Scientist: The target is the NIPSNAP domain-containing protein from Microbacteriaceae.
Target sequence: MRPPSTEPRVVQLRRYQLAPGSYAEFTQWWAERMRPLRLAAGFAIDFAYGLPESEEFVWAVSAAGDRTDFLALEAAYLASEARAEVMLTQPERALSMRVGFVDQVG
Starting binder, a nanobody numbered straight along the chain: QVQLQESGGGLVEAGGSLRLSCLGSGLYFRITNAGWFRQAPGKEREFVASINRSGTETNYADSVKGRFTISRDNAKNTVYLQMSSLKPEDTAVYYCAGAIKFKAAVWGQGTQVTVSS

Here is the predicted structure of the unmutated complex.
């Protein structure tokens, strides 16, 4: 992570519907394994919130630069052994994911 | 106390098939996600395929999708990797891995697969 900068940042919002009954295990795994993995890969975590009654998880990941820079960082991350090993420890997979780039409003 | 032992590797011609097996010891193996990874000389170890505890969900690296199939037989404490349409690029040591919840993976010692052109 770089010092504070005027450079643009790209934010990707990730919204998950979790498998029934998996909320506690998934959110613990995310905090203990996924968050450190993303940070080590060069992303920032802008926020992460769980919705326990509906078993949803909503979080945002960002990187400096433009969308091309984000996609290059993401490609390296997706191919990394570190990610593959962490994903092996993942509890039940999310039932669905909605992922998209977003603009800051305000 | 989980131990993993791979078998089924060997020399095979391009276009051929092999089935790798990963035998797990201990009761804990049935309750863990499992996967196959491979490492070619001079390269980083890479993900190949994974399967969840119940065998209901699988994932594949793009480079093997459509050619490799992971499966498991929990009664036999065994995870399989059926490899077909093999290419020289698939030449590597193949490692079985198992994970216990949030802990680091437990690894086998590996089995060599060599695909000749």
């Amino acid at each position: 992570m770089r010092p504070p900068s005027t450079e643009p940042r790209v934010v990707q919002l990730r919204r998950y519907q979790l498998a029934p009954g998996s909320y506690a295990e998934f959110t613990q795994w995310w905090a203990e394994r996924m968050r450190p993995l993303r940070l080590a890969a060069g992303f920032a975590i802008d926020f992460a919130y769980g919705l326990p009654e509906s078993e949803e998880f909503v979080w945002a990941v960002s990187a400096a630069g433009d969308r091309t820079d984000f996609l290059a960082l993401e490609a390296a991350y997706l191919a990394s052994e570190a990610r593959a090993e962490v994903m092996l420890t993942q509890p039940e997979r999310a039932l669905s994911m909605r992922v998209g780039f977003v603009d800051q409003v305000g | 106390q989980v131990q993993l032992q791979e078998s089924g590797g060997g020399l095979v011609e391009a276009g051929g098939s092999l089935r790798l097996s990963c035998l797990g010891s201990g009761l804990y193996f049935r309750i863990t996600n499992a996967g196959w990874f491979r490492q070619a000389p001079g390269k980083e170890r890479e993900f190949v395929a994974s399967i969840n505890r119940s065998g209901t969900e699988t994932n594949y690296a793009d480079s093997v999708k459509g050619r490799f199939t992971i499966s498991r037989d929990n009664a036999k404490n065994t995870v399989y990797l059926q490899m077909s349409s093999l290419k020289p690029e698939d030449t590597a040591v193949y490692y079985c891995a198992g994970a216990i919840k949030f802990k680091a993976a437990v690894w086998g010692q590996g089995t060599q697969v060599t695909v000749s052109s």
Every structure and every verdict on binding here is computed; nothing has been measured.

Scientist: Round 1 mutates the starting design, our first baseline. Would N33S be a gain or a loss for binding to the target?

Colleague: A loss, by the predictions. Position 33 is in CDR1, and the mutation trades asparagine for the smaller serine. Neither version has a pose worth trusting, so there are no contacts to explain the result. The baseline stays the starting design.

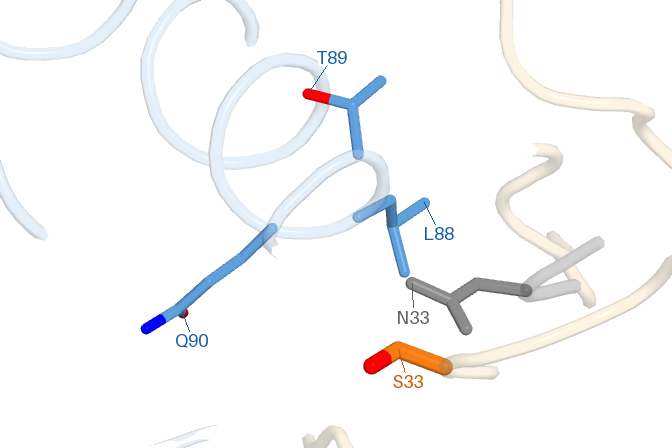
N33S in close-up, with the old side chain in gray, the new one in orange and target residues L88, T89 and Q90 in blue. Dashes in these pictures mark polar contacts in a single prediction; some don't hold up in repeat predictions, and the text doesn't count them.

Scientist: Round 2 makes two mutations in CDR3, A97I and F102V. If the pair were adopted, would it be worth keeping for binding purposes?

Colleague: No, predicted binding declines with it. One mutation adds bulk at 97 and the other removes an aromatic ring at 102. The model can't place the binder reliably before or after, so the contacts don't say why, and the two effects can't be separated. The baseline is unchanged.

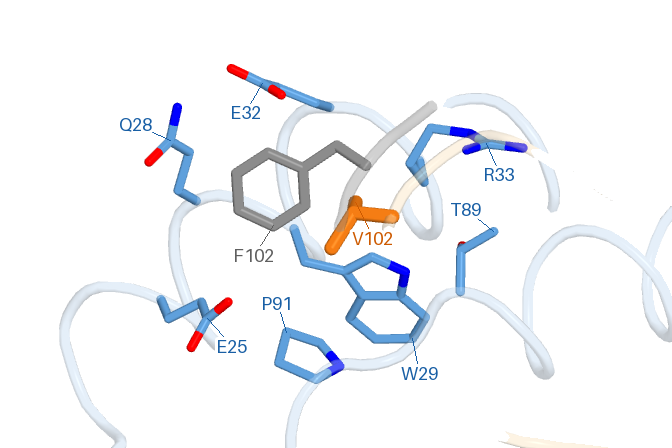
F102V in close-up, with target residues E25, Q28, W29, E32, R33, T89 and P91.

Scientist: Round 3 is a single CDR3 mutation, A99I. Would you expect it to loosen this binder's hold on the target?

Colleague: Yes, it is predicted to loosen. Isoleucine is considerably larger than alanine, but without a dependable pose on either side I can't tie the loss to any target residue. The starting design remains the baseline.

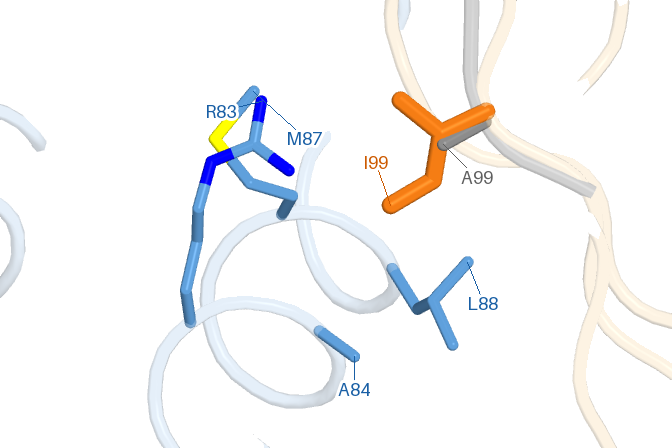
A99I in close-up, the old binder laid onto the new pose, with target residues R83, A84, M87 and L88.

Scientist: Round 4 moves to CDR2. Would R53N be a gain or a loss for binding to the target?

Colleague: A gain, as modelled, and a plain one. Arginine 53 had no reliable placement to describe. Asparagine 53 has one, but it only grazes the target's E92. So slight a contact doesn't account for the improvement, and I'd leave the cause open. R53N is carried forward, and the design containing it is the new baseline.

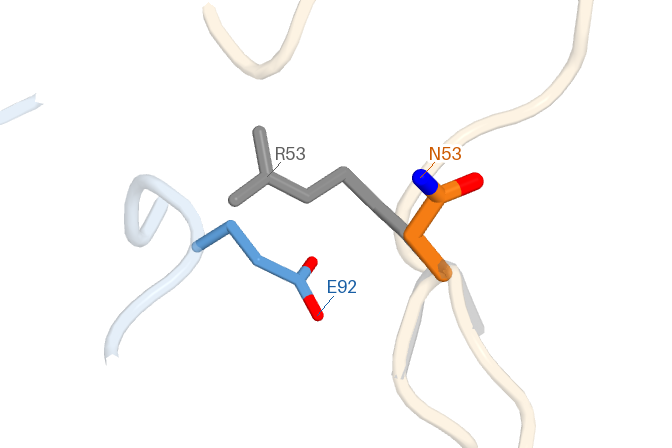
R53N in close-up, the old binder laid onto the new pose, with target residue E92.

Scientist: Round 5 puts K103F and A104N together on that baseline. If both were adopted, would they be worth keeping for binding purposes?

Colleague: No, binding is predicted to decline with them. In the baseline these CDR3 neighbors do little: K103 lightly touches the target's E25 and T89, and A104 lightly touches T89. With both mutations, the model no longer settles on a credible pose. Those weak contacts don't explain the loss, and nothing here says which mutation is responsible. The baseline keeps K103 and A104.

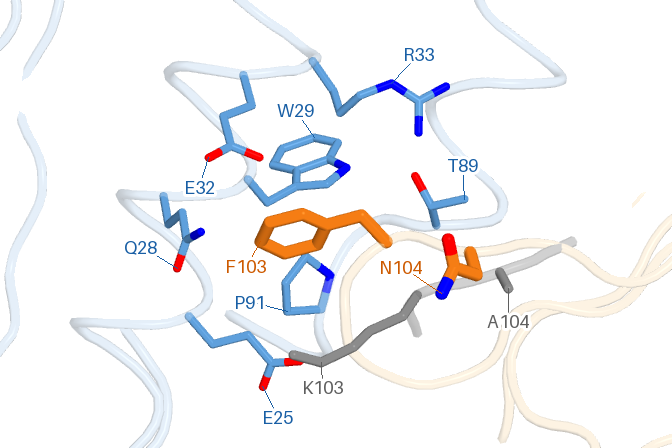
K103F and A104N in close-up, with target residues E25, Q28, W29, E32, R33, T89 and P91.

Scientist: Round 6 stays in CDR3 with A97K and F102L. Would you expect the pair to loosen this binder's hold on the target?

Colleague: Yes, it loosens a great deal in the predictions. In the baseline, A97 makes only a faint contact with the target's L88, while F102 lies against Q90, P91 and E92. The variant has no reliable pose. Leucine is nonpolar too but lacks the aromatic ring, which may matter beside P91, though the new lysine could equally be at fault. Neither mutation is kept.

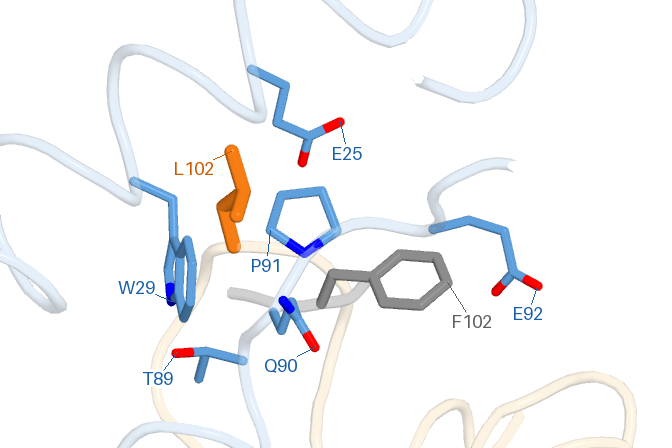
F102L in close-up, the variant laid onto the earlier design's pose, with target residues E25, W29, T89, Q90, P91 and E92.

Scientist: Round 7 goes to CDR1. Would G35L be a gain or a loss for binding to the target?

Colleague: A loss, and a large one by prediction. G35 has no side chain to offer and makes only slight contact with the target's L88. Leucine brings a sizable side chain to that spot, and the model loses its confident placement. My inference is that there is little room for bulk here. The baseline still has G35.

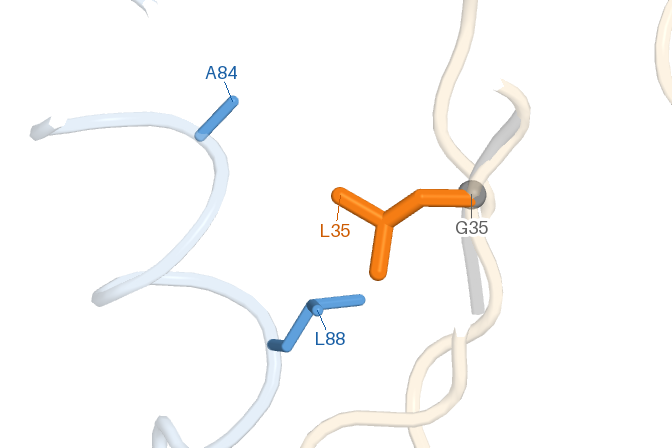
G35L in close-up, the variant laid onto the earlier design's pose, with target residues A84 and L88.

Scientist: Round 8 combines A34I in CDR1 with F102Q in CDR3. If they were adopted, would they be worth keeping for binding purposes?

Colleague: No, predicted binding falls sharply with them. A34 only brushes the target's L88, whereas F102 lies against Q90, P91 and E92. The new pose can't be trusted. Replacing an aromatic side chain with polar glutamine may cost the contact with P91, but A34I changes at the same time, so the blame stays shared. The baseline is still the R53N design.

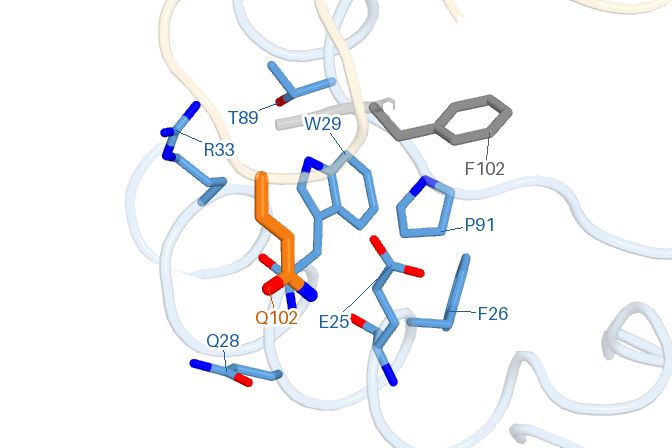
F102Q in close-up, the variant laid onto the earlier design's pose, with target residues E25, F26, Q28, W29, R33, T89 and P91.

Scientist: Round 9 pairs N59D in CDR2 with A105L in CDR3. Would you expect them to loosen this binder's hold on the target?

Colleague: No, the pair is predicted to tighten it, by a plain margin. N59 had weak contacts with the target's L78 and R83, and D59 has no steady ones. At 105, alanine barely met L88, while leucine lies against E85, L88 and T89. Elsewhere, the binder's F37 now packs against E85 and L88, and its E57 against R93, while N33 gives up a hydrogen bond to the backbone of M87. The larger nonpolar side chain at 105 probably suits L88, but this round can't divide the credit. Both mutations are carried forward into a new baseline.

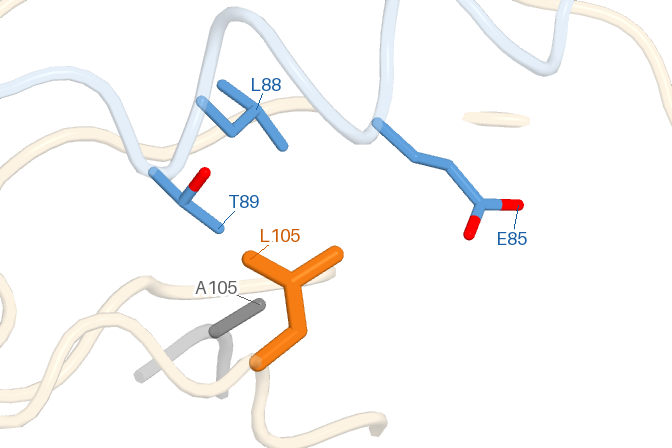
A105L in close-up, with target residues E85, L88 and T89.

Scientist: Round 10 tries K103F without A104N, on the new baseline. Would it be a gain or a loss for binding to the target?

Colleague: A gain, and a large one in the predictions. K103 offered the target only a hydrogen bond from its backbone to R33. F103 keeps that bond and adds broad side-chain contact with E25, Q28, W29, E32, R33 and P91. E57 loses its packing against R93, evidently a small price. An aromatic ring likely suits W29 and P91 better than a charged lysine does. K103F also featured in the failed pair of round 5, but on a different baseline, so the two results needn't conflict. K103F is carried forward, giving a new baseline.

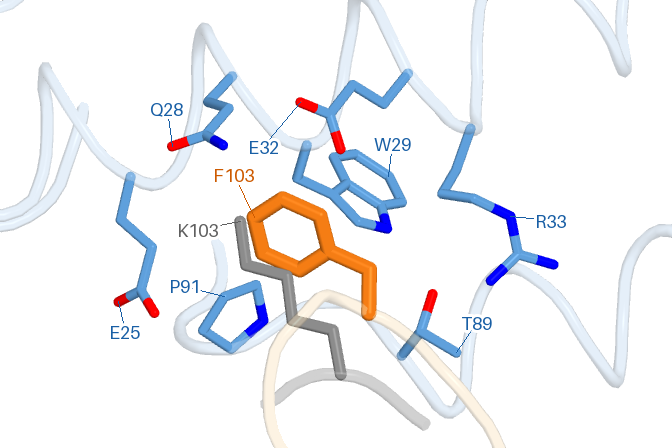
K103F in close-up, with target residues E25, Q28, W29, E32, R33, T89 and P91.

Scientist: Round 11 makes F102S and A104N together. If they were adopted, would they be worth keeping for binding purposes?

Colleague: Not especially; predicted binding barely changes. In this baseline F102 no longer has a steady contact with the target, and S102 has none either. A104 lightly touches T89, and N104 lightly touches R33 and T89. With so little contact altered, a flat result is unsurprising. The pair isn't adopted.

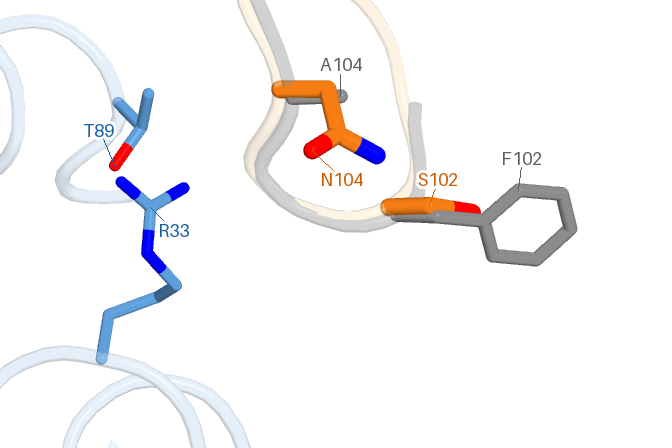
A104N and F102S in close-up, with target residues R33 and T89.

Scientist: Round 12 brings back N33S, this time with L105N. Would you expect the pair to loosen this binder's hold on the target?

Colleague: Yes, it loosens greatly, as modelled. N33's side chain hydrogen-bonds to the backbone of the target's L88 and Q90 and also packs against L88. L105 packs against E85, L88 and T89. With both replaced, no credible pose remains. Polar asparagine is probably a poor stand-in for leucine beside L88, but the pair can't show how much of the loss belongs to each position. The baseline keeps N33 and L105.

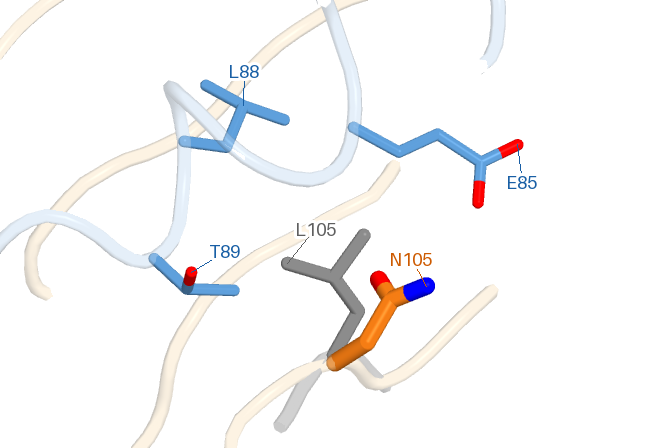
L105N in close-up, the variant laid onto the earlier design's pose, with target residues E85, L88 and T89.

Scientist: Round 13 is in CDR2. Would S54A be a gain or a loss for binding to the target?

Colleague: Neither one, according to the predictions. S54 makes no steady contact with the target, and A54 makes none either. Removing a small polar group that isn't engaged with the target would be expected to matter little. The baseline keeps S54.

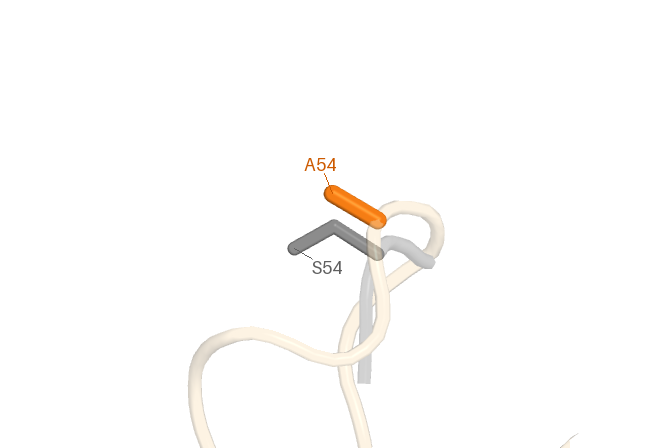
S54A in close-up, where no target residue is near enough to be drawn.

Scientist: Round 14 changes position 105 alone. If L105F were adopted, would it be worth keeping for binding purposes?

Colleague: No, binding is predicted to decline steeply with it. The leucine's contacts with E85, L88 and T89 are replaced by a pose the model can't vouch for. Phenylalanine is nonpolar as well, so polarity isn't the problem; its larger ring may simply not fit where leucine does. L105 stays in the baseline.

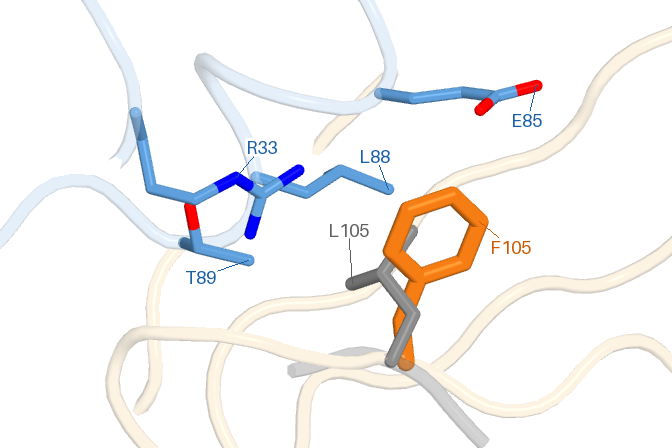
L105F in close-up, with target residues R33, E85, L88 and T89.

Scientist: Round 15 returns to position 103. Would you expect F103P to loosen this binder's hold on the target?

Colleague: Yes, it is predicted to loosen, by a plain margin. P103 keeps the backbone hydrogen bond to R33, but its side chain packs only against R33, giving up E25, Q28, W29, E32 and P91. E57 packs against R93 again and F102 picks up Q28, without making up the difference. Proline is smaller and not aromatic, so it likely can't cover the same surface. F103 remains in the baseline.

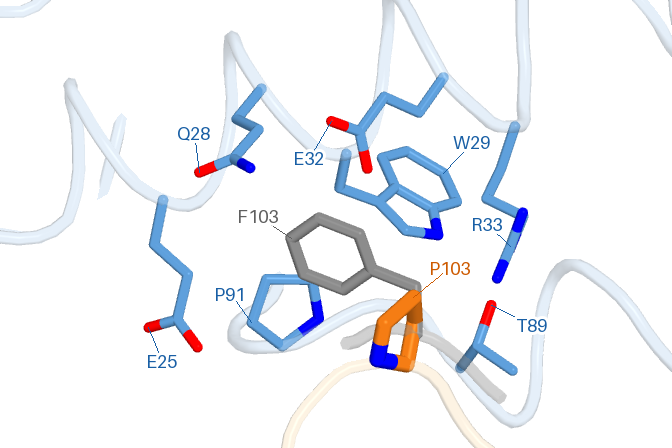
F103P in close-up, with target residues E25, Q28, W29, E32, R33, T89 and P91.

Scientist: Round 16 is back in CDR1. Would G35F be a gain or a loss for binding to the target?

Colleague: A loss, and a large one by prediction. The glycine's slight contact with L88 gives way to no dependable pose at all. As with leucine at this position, added bulk is the likely trouble. The baseline keeps G35.

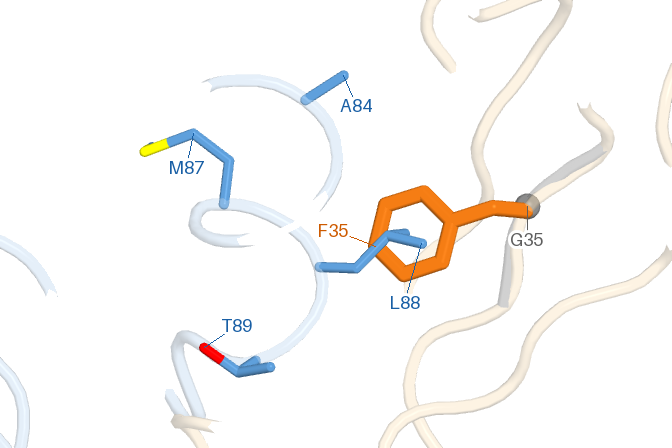
G35F in close-up, the variant laid onto the earlier design's pose, with target residues A84, M87, L88 and T89.

Scientist: Round 17 tests the neighboring CDR1 contact. If N33Y were adopted, would it be worth keeping for binding purposes?

Colleague: No, predicted binding drops sharply with it. N33's side chain bonds to the backbone of L88 and Q90 and packs against L88, and the variant has no trustworthy pose to replace that. Tyrosine is polar too, but much bulkier, and probably can't take asparagine's place. N33 stays.

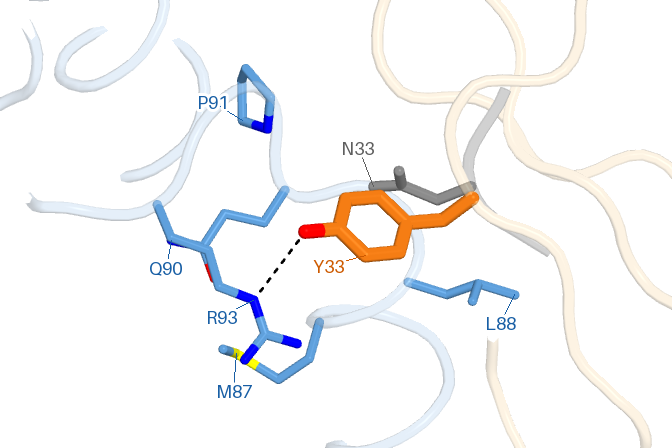
N33Y in close-up, with target residues M87, L88, Q90, P91 and R93.

Scientist: Round 18 takes A99 in CDR3 down to glycine. Would you expect A99G to loosen this binder's hold on the target?

Colleague: No, the predicted hold is about unchanged. A99 lightly touches L88 and T89, and G99 still lightly touches L88. The methyl group removed is small and was contributing little contact. The baseline keeps A99.

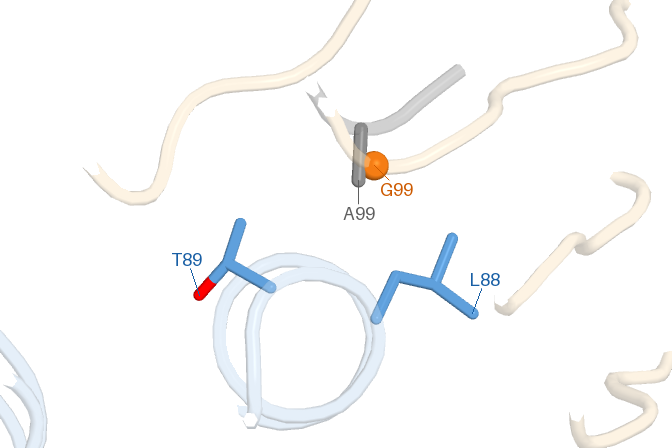
A99G in close-up, with target residues L88 and T89.

Scientist: So which design finishes as the best?

Colleague: The one set in round 10, carrying R53N, N59D, A105L and K103F. It is predicted to be far better than the start, and its modelled interface earns moderate confidence.
Final binder: QVQLQESGGGLVEAGGSLRLSCLGSGLYFRITNAGWFRQAPGKEREFVASINNSGTETDYADSVKGRFTISRDNAKNTVYLQMSSLKPEDTAVYYCAGAIKFFALVWGQGTQVTVSS

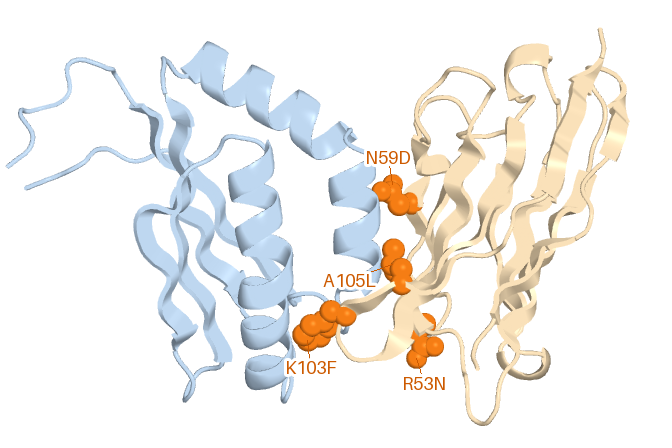
The whole final complex, with the target in pale blue, the binder in pale orange and the side chains that differ from the start as orange spheres.

Scientist: What does this target want from a binder, then?

Colleague: The predictions favor a nonpolar and aromatic core with a few well-placed polar partners. At 103 they favor a large aromatic: phenylalanine reaches E25, Q28, W29, E32, R33 and P91, and both lysine and proline do worse on this background. At 105 they favor leucine against E85, L88 and T89. Phenylalanine fails there alone, while the evidence against alanine and asparagine comes from paired mutations.

At 33, keep asparagine, whose side chain bonds to the backbone of L88 and Q90. Tyrosine fails alone on the final design, and serine failed alone on the start. At 35, keep glycine, since leucine and phenylalanine both cost a great deal.

Charge matters as well. The target's E81 and E85 call for a positive partner, which R45 supplies, and its R93 calls for a negative one, which E57 supplies. F37, F47 and W107 add nonpolar contact around A84, E85 and L88. None of these five was mutated, so their importance is inferred from contacts alone.

Avoid bulk at 35, and probably at 99, where isoleucine hurt the start but glycine changed little. Expect little from S54A. Hold the rest loosely: R53N helped for reasons the contacts don't show, N59D was never separated from A105L, and F102 seemed to matter only before leucine 105 and phenylalanine 103 were in place, always in paired tests.